The target was coenzyme PQQ synthesis protein D (PqqD) from Desulfofustis, and the binder was an antibody Fv. The site covered two helices, the acidic loop between them and a patch of neighboring strands. All effects on binding described here were estimated from structural models, and none was tested by experiment.

Target sequence: MKNTAVPVVNPDYLVEQFDNEVVLFSLNGAEVVALNQTAHLVWRLCHEDLTVQEMIDLLSDTYPGQAEEIRADVLAALEKMAEHGIIELSDGS

Starting Fv: VH: EVKLVESGGDLVKPGGSLKLSCAASGFTIGDYRVSWVRQTPDKRLEWVATIKQNRGSTYYPDSVKGRFTISRDNAKNTLYLQIDSLKSEDTAIYFCARTDPLTRDAYWGQGTSVTVSS VL: DIVMTQSPATLSVTPGDRVSLSCRASQTVVDELHWYQQKSHESPRLLIKFASTLVSGIPSRFSGSGSGSDFTLSINSVEPEDVGVYYCQNDNARTTTFGGGTKLEIK

This is the structural model for those sequences.
């Protein structure tokens, strides 16, 4: 996954909050995906026209002292969401 | 401290053009979403333009698309709104607003008044 | 386009009253629902973000609830300084829609 990639959210998902978890439902009803707190923040940032690196930088600025953990968590969240079709990655060149 | 100061509002005739400015201080304008929101005489709030942080993608509602152009000058730390083909329904107070793309914290300027009258 | 409908249009109260202001979205907005206060001759001020998160510096008498398409702003004991217009806002990162506002006034 390139740091210059720009995630784009699939509009065919709805987001709901249950028991302090964020859950995505596909409009066709075939997918239900729970997001932990970090994945929810990453999913929100996927609506902001940011590259992967820009997301990491923004989160690191907001939560200082966790930069290495943030990078790993962002990449893991994006990979999970891409595998489920929640996002698509575009070349942000 | 974060400040946003709008200027350039005026009394103009229909069909004219106007360029509004928003001077930012206390933050770097390119790091945030910045928007223009207008308040019409009936007190309704209407979003009219956004420029996104970093690469500066722009967005407009259909009601003003093609007539309104948002831009920024990062060197001057200033946001602009170009309004062309002015209509009477463009009469409003125009605010600039900064929104954090992660936290949604928002700051607004004091507004600048635009009146479109024959 | 999302339509945000606020009710009532005007609310006249006595200081100390508990009040609730309603906002309904024409389609689900999940938690991207935010509340603003505008006092006379001032710009709007953010009170509550993400339906229920109180903004730093806002008095604790303000609270928000709801999710999906039905949202409420509550003031548990109105003070005279709370006079103004309250707007709900949906922010979907690219576009923004405001409700028509609820005017809060003191009898």
């Amino acid at each position: 996954m390139k740091n210059t990639a720009v995630p784009v959210v699939n509009p065919d998902y709805l987001v709901e909050q249950f028991d302090n978890e964020v859950v995505l439902f596909s409009l066709n009803g075939a997918e239900v995906v729970a997001l932990n707190q970090t994945a929810h923040l990453v999913w929100r940032l996927c609506h902001e026209d940011l590259t992967v690196q820009e997301m990491i930088d923004l989160l690191s600025d907001t939560y200082p002292g966790q930069a290495e953990e943030i990078r790993a968590d962002v990449l893991a969240a994006l990979e999970k969401m891409a595998e489920h079709g929640i996002i698509e990655l575009s070349d942000g060149s | 401290e974060v400040k946003l100061v709008e200027s350039g509002g005026d009394l103009v005739k229909p069909g004219g053009s106007l360029k509004l400015s928003c001077a930012a201080s206390g933050f770097t304008i390119g790091d945030y979403r910045v928007s223009w929101v207008r308040q019409t005489p009936d007190k309704r709030l209407e979003w009219v333009a956004t420029i996104k942080q970093n690469r500066g993608s722009t967005y407009y509602p259909d009601s003003v698309k093609g007539r309104f152009t948002i831009s920024r000058d990062n060197a001057k730390n200033t946001l602009y709104l170009q309004i062309d083909s002015l209509k009477s329904e463009d009469t409003a107070i125009y605010f600039c607003a900064r929104t954090d793309p992660l936290t949604r914290d928002a700051y607004w300027g004091q507004g600048t008044s635009v009146t479109v009258s024959s | 386009d999302i339509v945000m409908t606020q009710s009532p249009a005007t609310l006249s109260v006595t200081p100390g009253d508990r009040v609730s202001l309603s906002c309904r979205a024409s389609q689900t907005v999940v938690d991207e629902l935010h509340w603003y206060q505008q006092k006379s001759h001032e710009s709007p001020r953010l009170l509550i973000k993400f339906a229920s998160t109180l903004v730093s510096g806002i008095p604790s008498r303000f609270s928000g609830s709801g999710s999906g398409s039905d949202f409420t702003l509550s003031i548990n004991s109105v003070e005279p300084e709370d006079v103004g217009v309250y707007y709900c806002q949906n922010d979907n990162a690219r576009t923004t829609t405001f409700g028509g506002g609820t005017k809060l006034e003191i009898k």

Numbering is sequential along each chain. Binder residues are marked VH or VL, and unmarked residues belong to the target. Initially, VH Arg33, VH Lys52 and VH Arg104 formed salt bridges with Glu48 in the loop, while VH Leu102 lay against helical residues Leu41, Leu45, Leu58, Leu59 and Thr62. Each variant was built on, and compared with, the best design so far, called the incumbent.

The first variant, VH K52S, outperformed the starting design in silico and became the incumbent. This CDR-H2 lysine had engaged Glu48 and the His47 backbone, whereas serine hydrogen-bonded to Asp49. VH Arg55 also switched its salt bridge from Glu54 to Asp49 and reached Val6, suggesting that the smaller residue allowed a better fit around the loop.

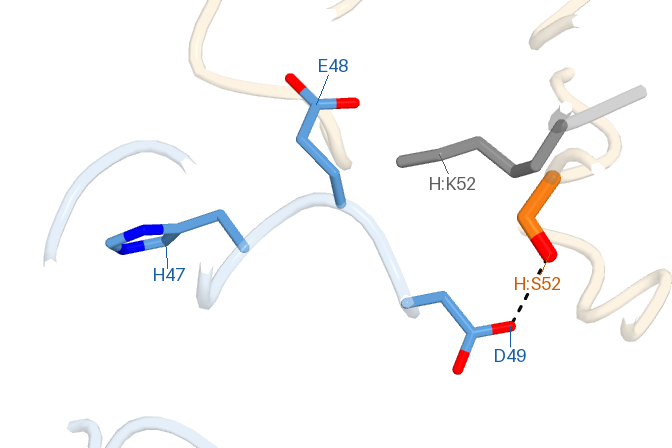
VH K52S is shown with His47, Glu48 and Asp49, with the old side chain gray, the new one orange and target residues blue. In every panel, a dashed line is a polar contact in that particular model; the text goes by what most predictions agree on, which may be fewer bonds.

Paired with VL A93N, VH R55G underperformed. Glycine gave up the arginine's contacts with Val6 and Asp49, while the CDR-L3 asparagine kept contact with His47 but not Glu48. New backbone hydrogen bonds from CDR-H2 to Glu48 apparently did not compensate.

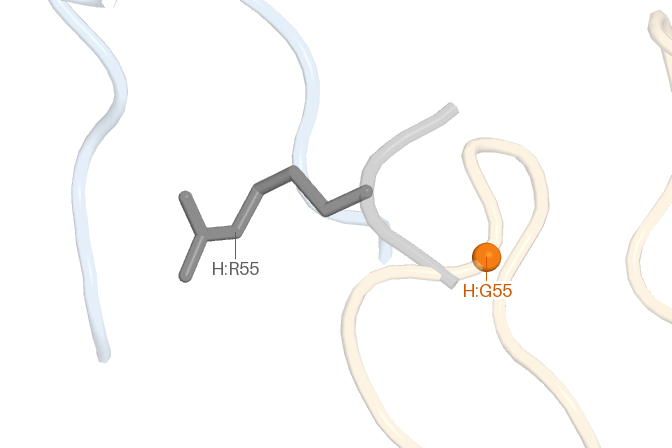
VH R55G is shown with the old binder superimposed on the new pose.

Together, VH N54F, VH P101V and VL N92H outperformed the incumbent and were carried forward. Phenylalanine traded a hydrogen bond to Glu54 for packing that extended to Leu50. The CDR-H3 valine lay against Glu48 as proline had, and histidine grazed Trp43 as well as His47. Added nonpolar contact may have helped, but no substitution could be credited individually.

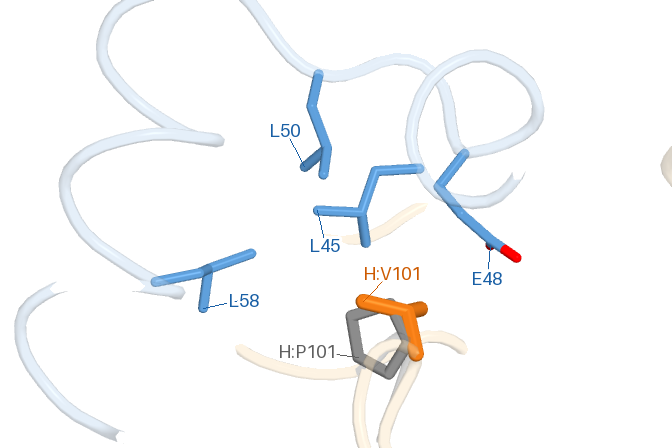
VH P101V is shown with Leu45, Glu48, Leu50 and Leu58.

VH S57K with VL R94K matched the incumbent, which was retained. Hydrogen bonds from serine to Asp49 and from arginine to the His47 backbone gave way to packing and glancing contact, respectively. VH Arg55 lost its salt bridge to Asp49, a change perhaps offset by a new hydrogen bond there from VH Tyr59.

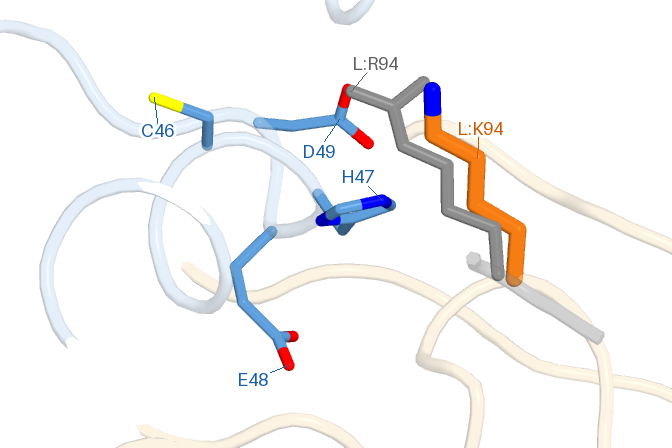
VL R94K appears beside Cys46, His47, Glu48 and Asp49.

The combination of VH F54A and VL R94Q also finished level and was set aside. Alanine surrendered the packing against Leu50, while glutamine preserved the hydrogen bond to the His47 backbone and added one to that of Glu48. Either the effects canceled or both were small.

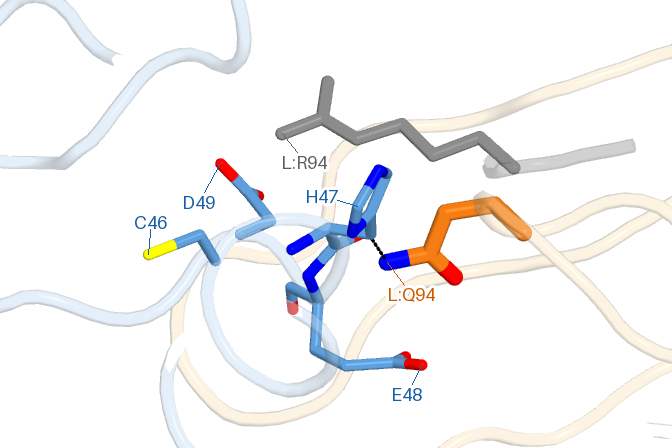
VL R94Q appears beside Cys46, His47, Glu48 and Asp49.

VH S57R and VL D31N together made no appreciable difference and were not kept. Arginine rested against Asp49 in place of serine's hydrogen bond, and the CDR-L1 position remained peripheral, near His40. Two new hydrogen bonds to the target backbone brought no net predicted benefit.

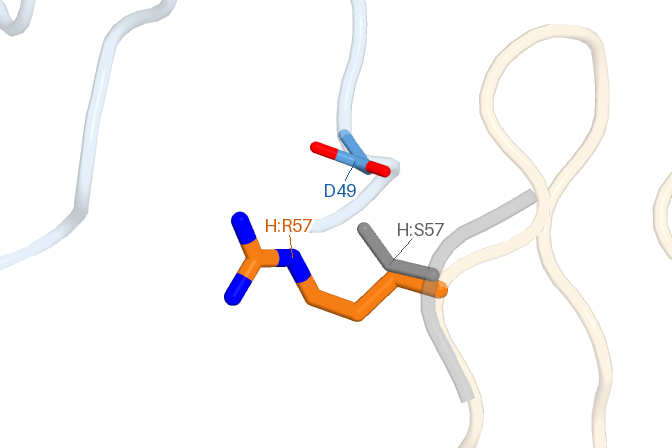
VH S57R is shown with Asp49.

A variant bearing VH F54I, VH S57Y and VH L102T underperformed. Isoleucine lost Leu50, tyrosine lost the hydrogen bond to Asp49, and threonine met Thr62 instead of Leu45 and Leu59. A hydroxyl group probably suited this leucine-rich surface poorly, although its effect was not isolated.

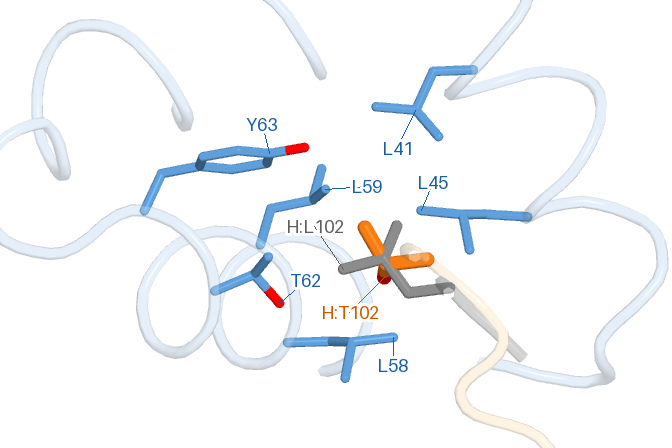
VH L102T is shown among Leu41, Leu45, Leu58, Leu59, Thr62 and Tyr63.

With VH R55L, VH R104E and VL E32Y, the Fv underperformed by a wide margin. The original residues had formed salt bridges with Asp49, Glu48 and Arg44, respectively. The variant could not be placed reliably on the target, so its contacts were unknown, but removing three ion pairs and introducing an acid near Glu48 was a plausible cause.

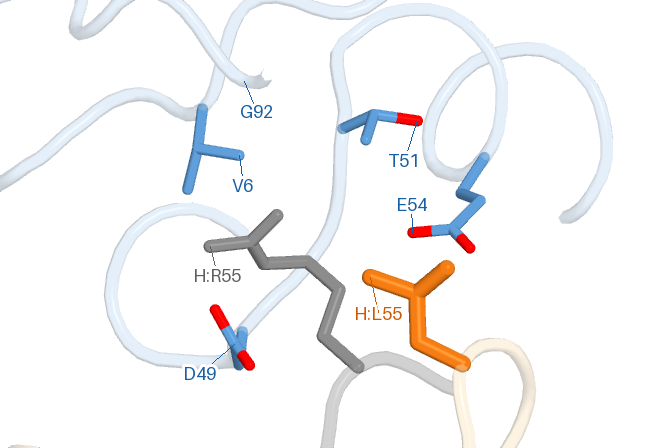
VH R55L is drawn with Val6, Asp49, Thr51, Glu54 and Gly92.

VH S52N underperformed as a single substitution. Asparagine hydrogen-bonded to the Glu48 backbone instead of Asp49, and VH Arg55 lost its packing against Val6 and Asp49. Like the original lysine, it may have been too large for the arrangement that serine allowed.

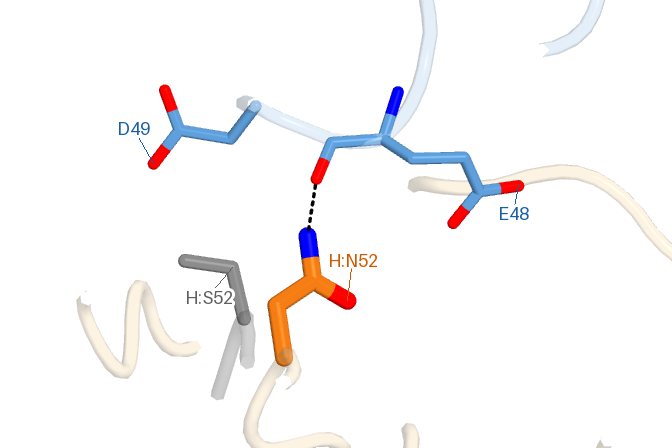
VH S52N appears with Glu48 and Asp49.

The triple substitution VH F54L, VH R55L and VH R104M underperformed in silico. Contacts with Leu50 and Val6 disappeared, as did the arginines' salt bridges to Asp49 and Glu48. Although VL Arg94 gained an ion pair with Asp49, the neutral replacements seemed a poorer match for the acidic loop.

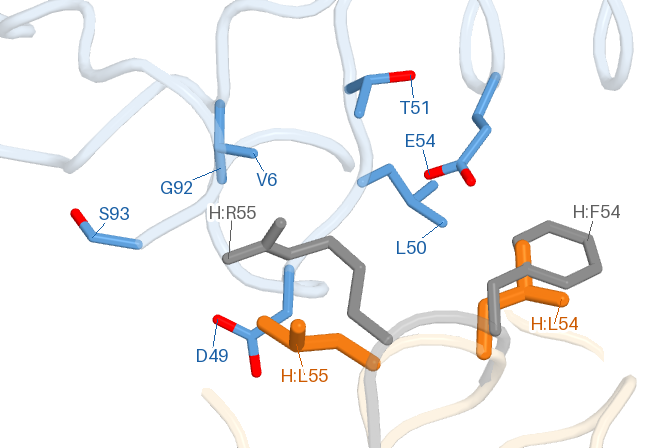
VH R55L and VH F54L are shown with target residues including Val6, Asp49, Leu50 and Glu54.

On its own, VH R55G underperformed the incumbent. Glycine made no lasting contact in place of those with Val6 and Asp49, and both VH Ser52 and VH Ser57 lost their hydrogen bonds to Asp49. The arginine thus appeared to support its neighbors' interactions as well.

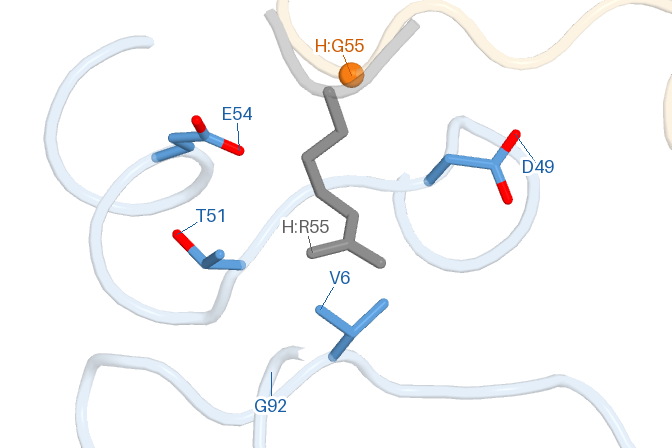
VH R55G is shown with Val6, Asp49, Thr51, Glu54 and Gly92.

The VH S57D variant underperformed. A hydroxyl that had hydrogen-bonded to Asp49 became a carboxylate close to that same acid. Charge repulsion was the likely cause, consistent with the tolerance of lysine and arginine here in earlier combinations.

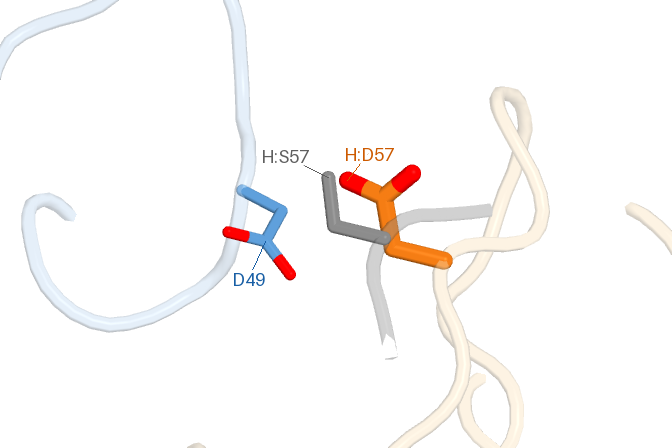
VH S57D appears beside Asp49.

VL D31N alone performed on a par with the incumbent and was not adopted. Aspartate had only brushed His40 and Arg44, and asparagine brushed just His40. The charge at this peripheral position seemed to matter little.

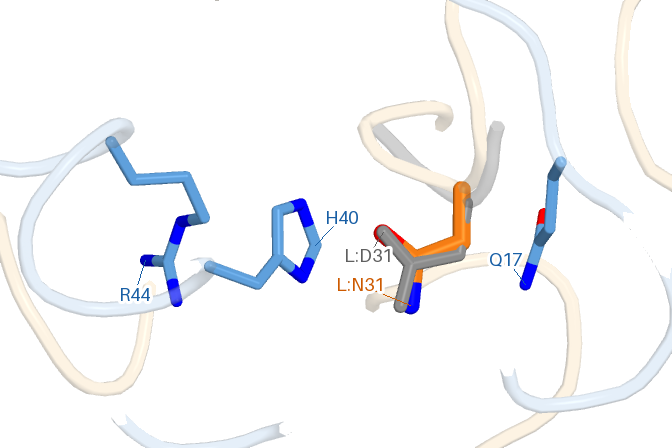
VL D31N is shown with Gln17, His40 and Arg44.

Combining VH L102V with VL E32D gave a variant that outperformed the incumbent and replaced it. Where leucine had touched Leu45 and Leu59, valine also reached Leu58, Thr62 and Tyr63, and its backbone hydrogen-bonded to Arg44. VH Val101 gained contact with Leu45, while the shorter VL acid lost its salt bridge to Arg44. Closer seating of CDR-H3 was a reasonable explanation, though neither substitution was tried alone.

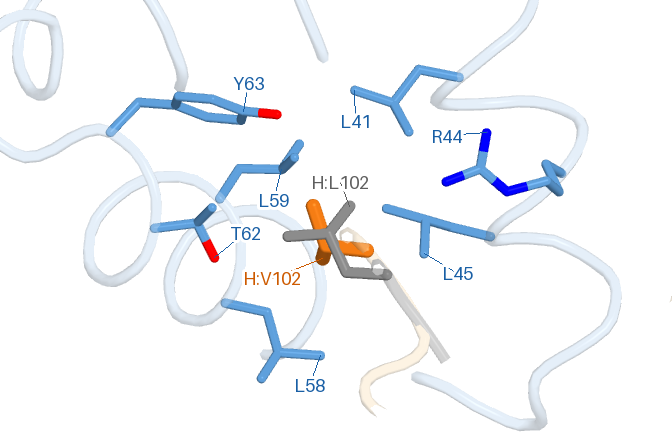
VH L102V is shown with target residues including Arg44, Leu45, Leu58, Leu59, Thr62 and Tyr63.

VH R33Y, VH Y59N and VL V30F jointly underperformed by a large margin. Tyrosine in CDR-H1 could not sustain the salt bridge to Glu48, asparagine lost a faint contact with Asp49, and phenylalanine exchanged His40 for Glu16. VH Val102 also lost its hydrogen bond to Arg44. The missing ion pair was a likely contributor among several.

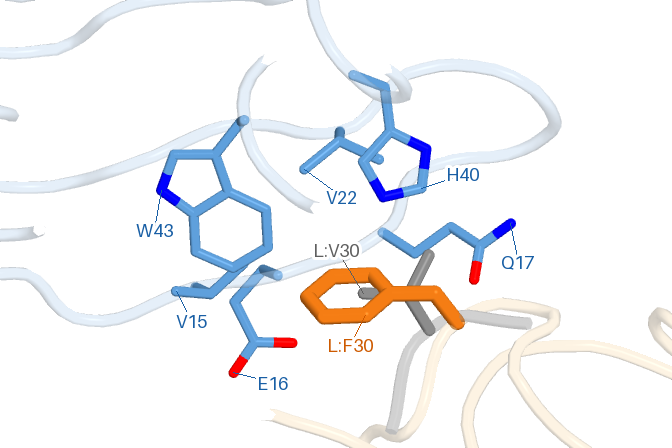
VL V30F is shown with Val15, Glu16, Gln17, Val22, His40 and Trp43.

The pair VL V30T and VL D32T underperformed. The first threonine met Trp43 instead of Val15, Gln17 and His40, while the second skimmed Arg44 as aspartate had. VL Thr28 also left Val15, suggesting a looser fit along the strands.

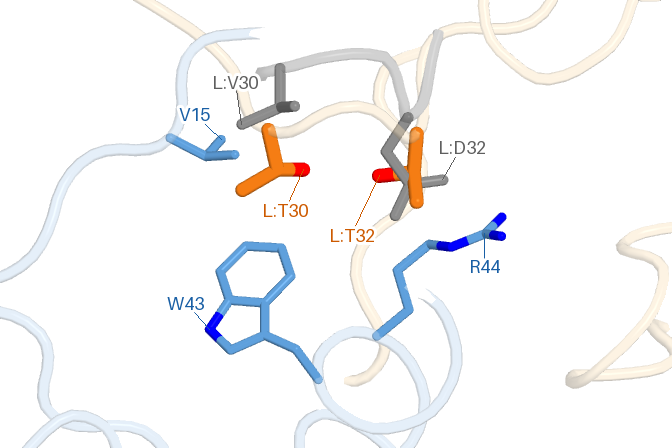
VL V30T and VL D32T appear with Val15, Trp43 and Arg44, the old binder superimposed on the new pose.

With VH V102W and VH T103L, the design underperformed severely. Tryptophan gained Leu41 but lost Leu58, Tyr63 and the backbone hydrogen bond to Arg44, and leucine lost threonine's light contact with Thr62. The salt bridge from VH Arg104 to Glu48 also broke, as though the added bulk had displaced CDR-H3.

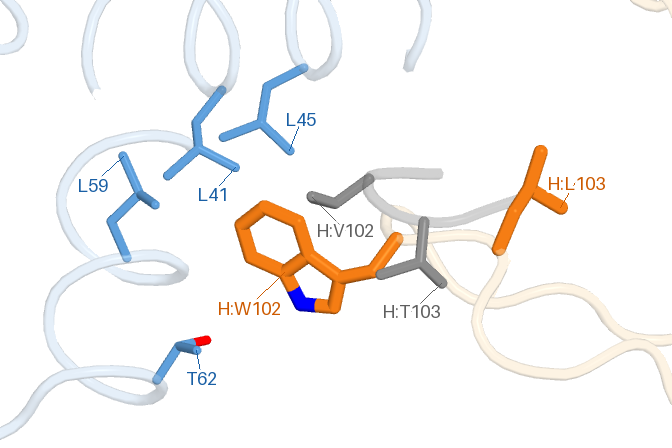
VH V102W and VH T103L appear with Leu41, Leu45, Leu59 and Thr62, the old binder superimposed on the new pose.

VH R55T by itself greatly underperformed the incumbent. Threonine still touched Asp49 but neither formed an ion pair nor reached Val6. VH Ser52 also lost Asp49 and VH Gln53 lost Leu50, again suggesting that the arginine helped position CDR-H2.

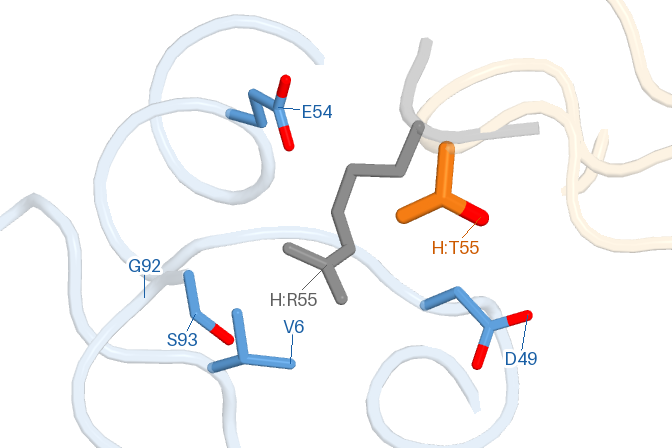
VH R55T is shown with Val6, Asp49, Glu54, Gly92 and Ser93.

The best design overall carried K52S, N54F, P101V and L102V in VH, with E32D and N92H in VL. It far outperformed the starting Fv in silico.

Final Fv: VH: EVKLVESGGDLVKPGGSLKLSCAASGFTIGDYRVSWVRQTPDKRLEWVATISQFRGSTYYPDSVKGRFTISRDNAKNTLYLQIDSLKSEDTAIYFCARTDVVTRDAYWGQGTSVTVSS VL: DIVMTQSPATLSVTPGDRVSLSCRASQTVVDDLHWYQQKSHESPRLLIKFASTLVSGIPSRFSGSGSGSDFTLSINSVEPEDVGVYYCQNDHARTTTFGGGTKLEIK

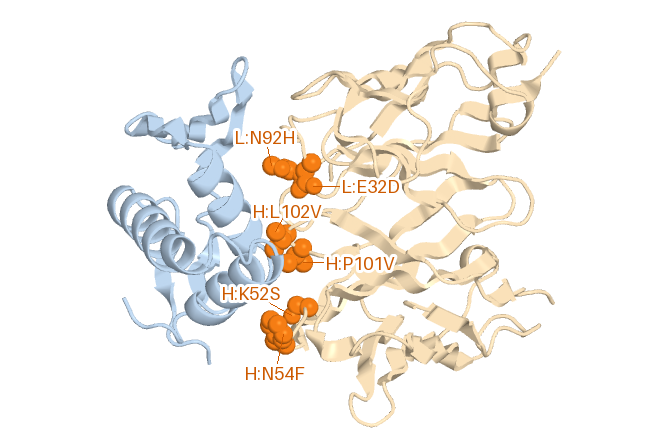
The final complex is shown with the target pale blue, the binder pale orange and side chains that differ from the start as orange spheres.

At the acidic loop, the predictions favored positive charges supported by small hydrogen-bond donors: VH Arg33 and VH Arg104 at Glu48, and VH Arg55, VH Ser52 and VH Ser57 at Asp49. Single substitutions supported the latter three most directly. The long reach of VH Arg55 to Val6 probably mattered alongside its charge, since one variant lost the salt bridge without penalty.

On the helices, the models favored compact nonpolar residues, VH Val101 and VH Val102, whose backbones could hydrogen-bond to Arg44. VL Val30 similarly suited the patch formed by Val15, Gln17 and His40, although these preferences came from combined substitutions. VH Phe54 covered Leu50 but appeared replaceable, as did VL Asp31 and VL Arg94. The predictions argued against enlarging VH Ser52, placing an acid beside Asp49, removing the VH arginines that faced the loop, or putting polar or bulky side chains at VH position 102 or VL position 30.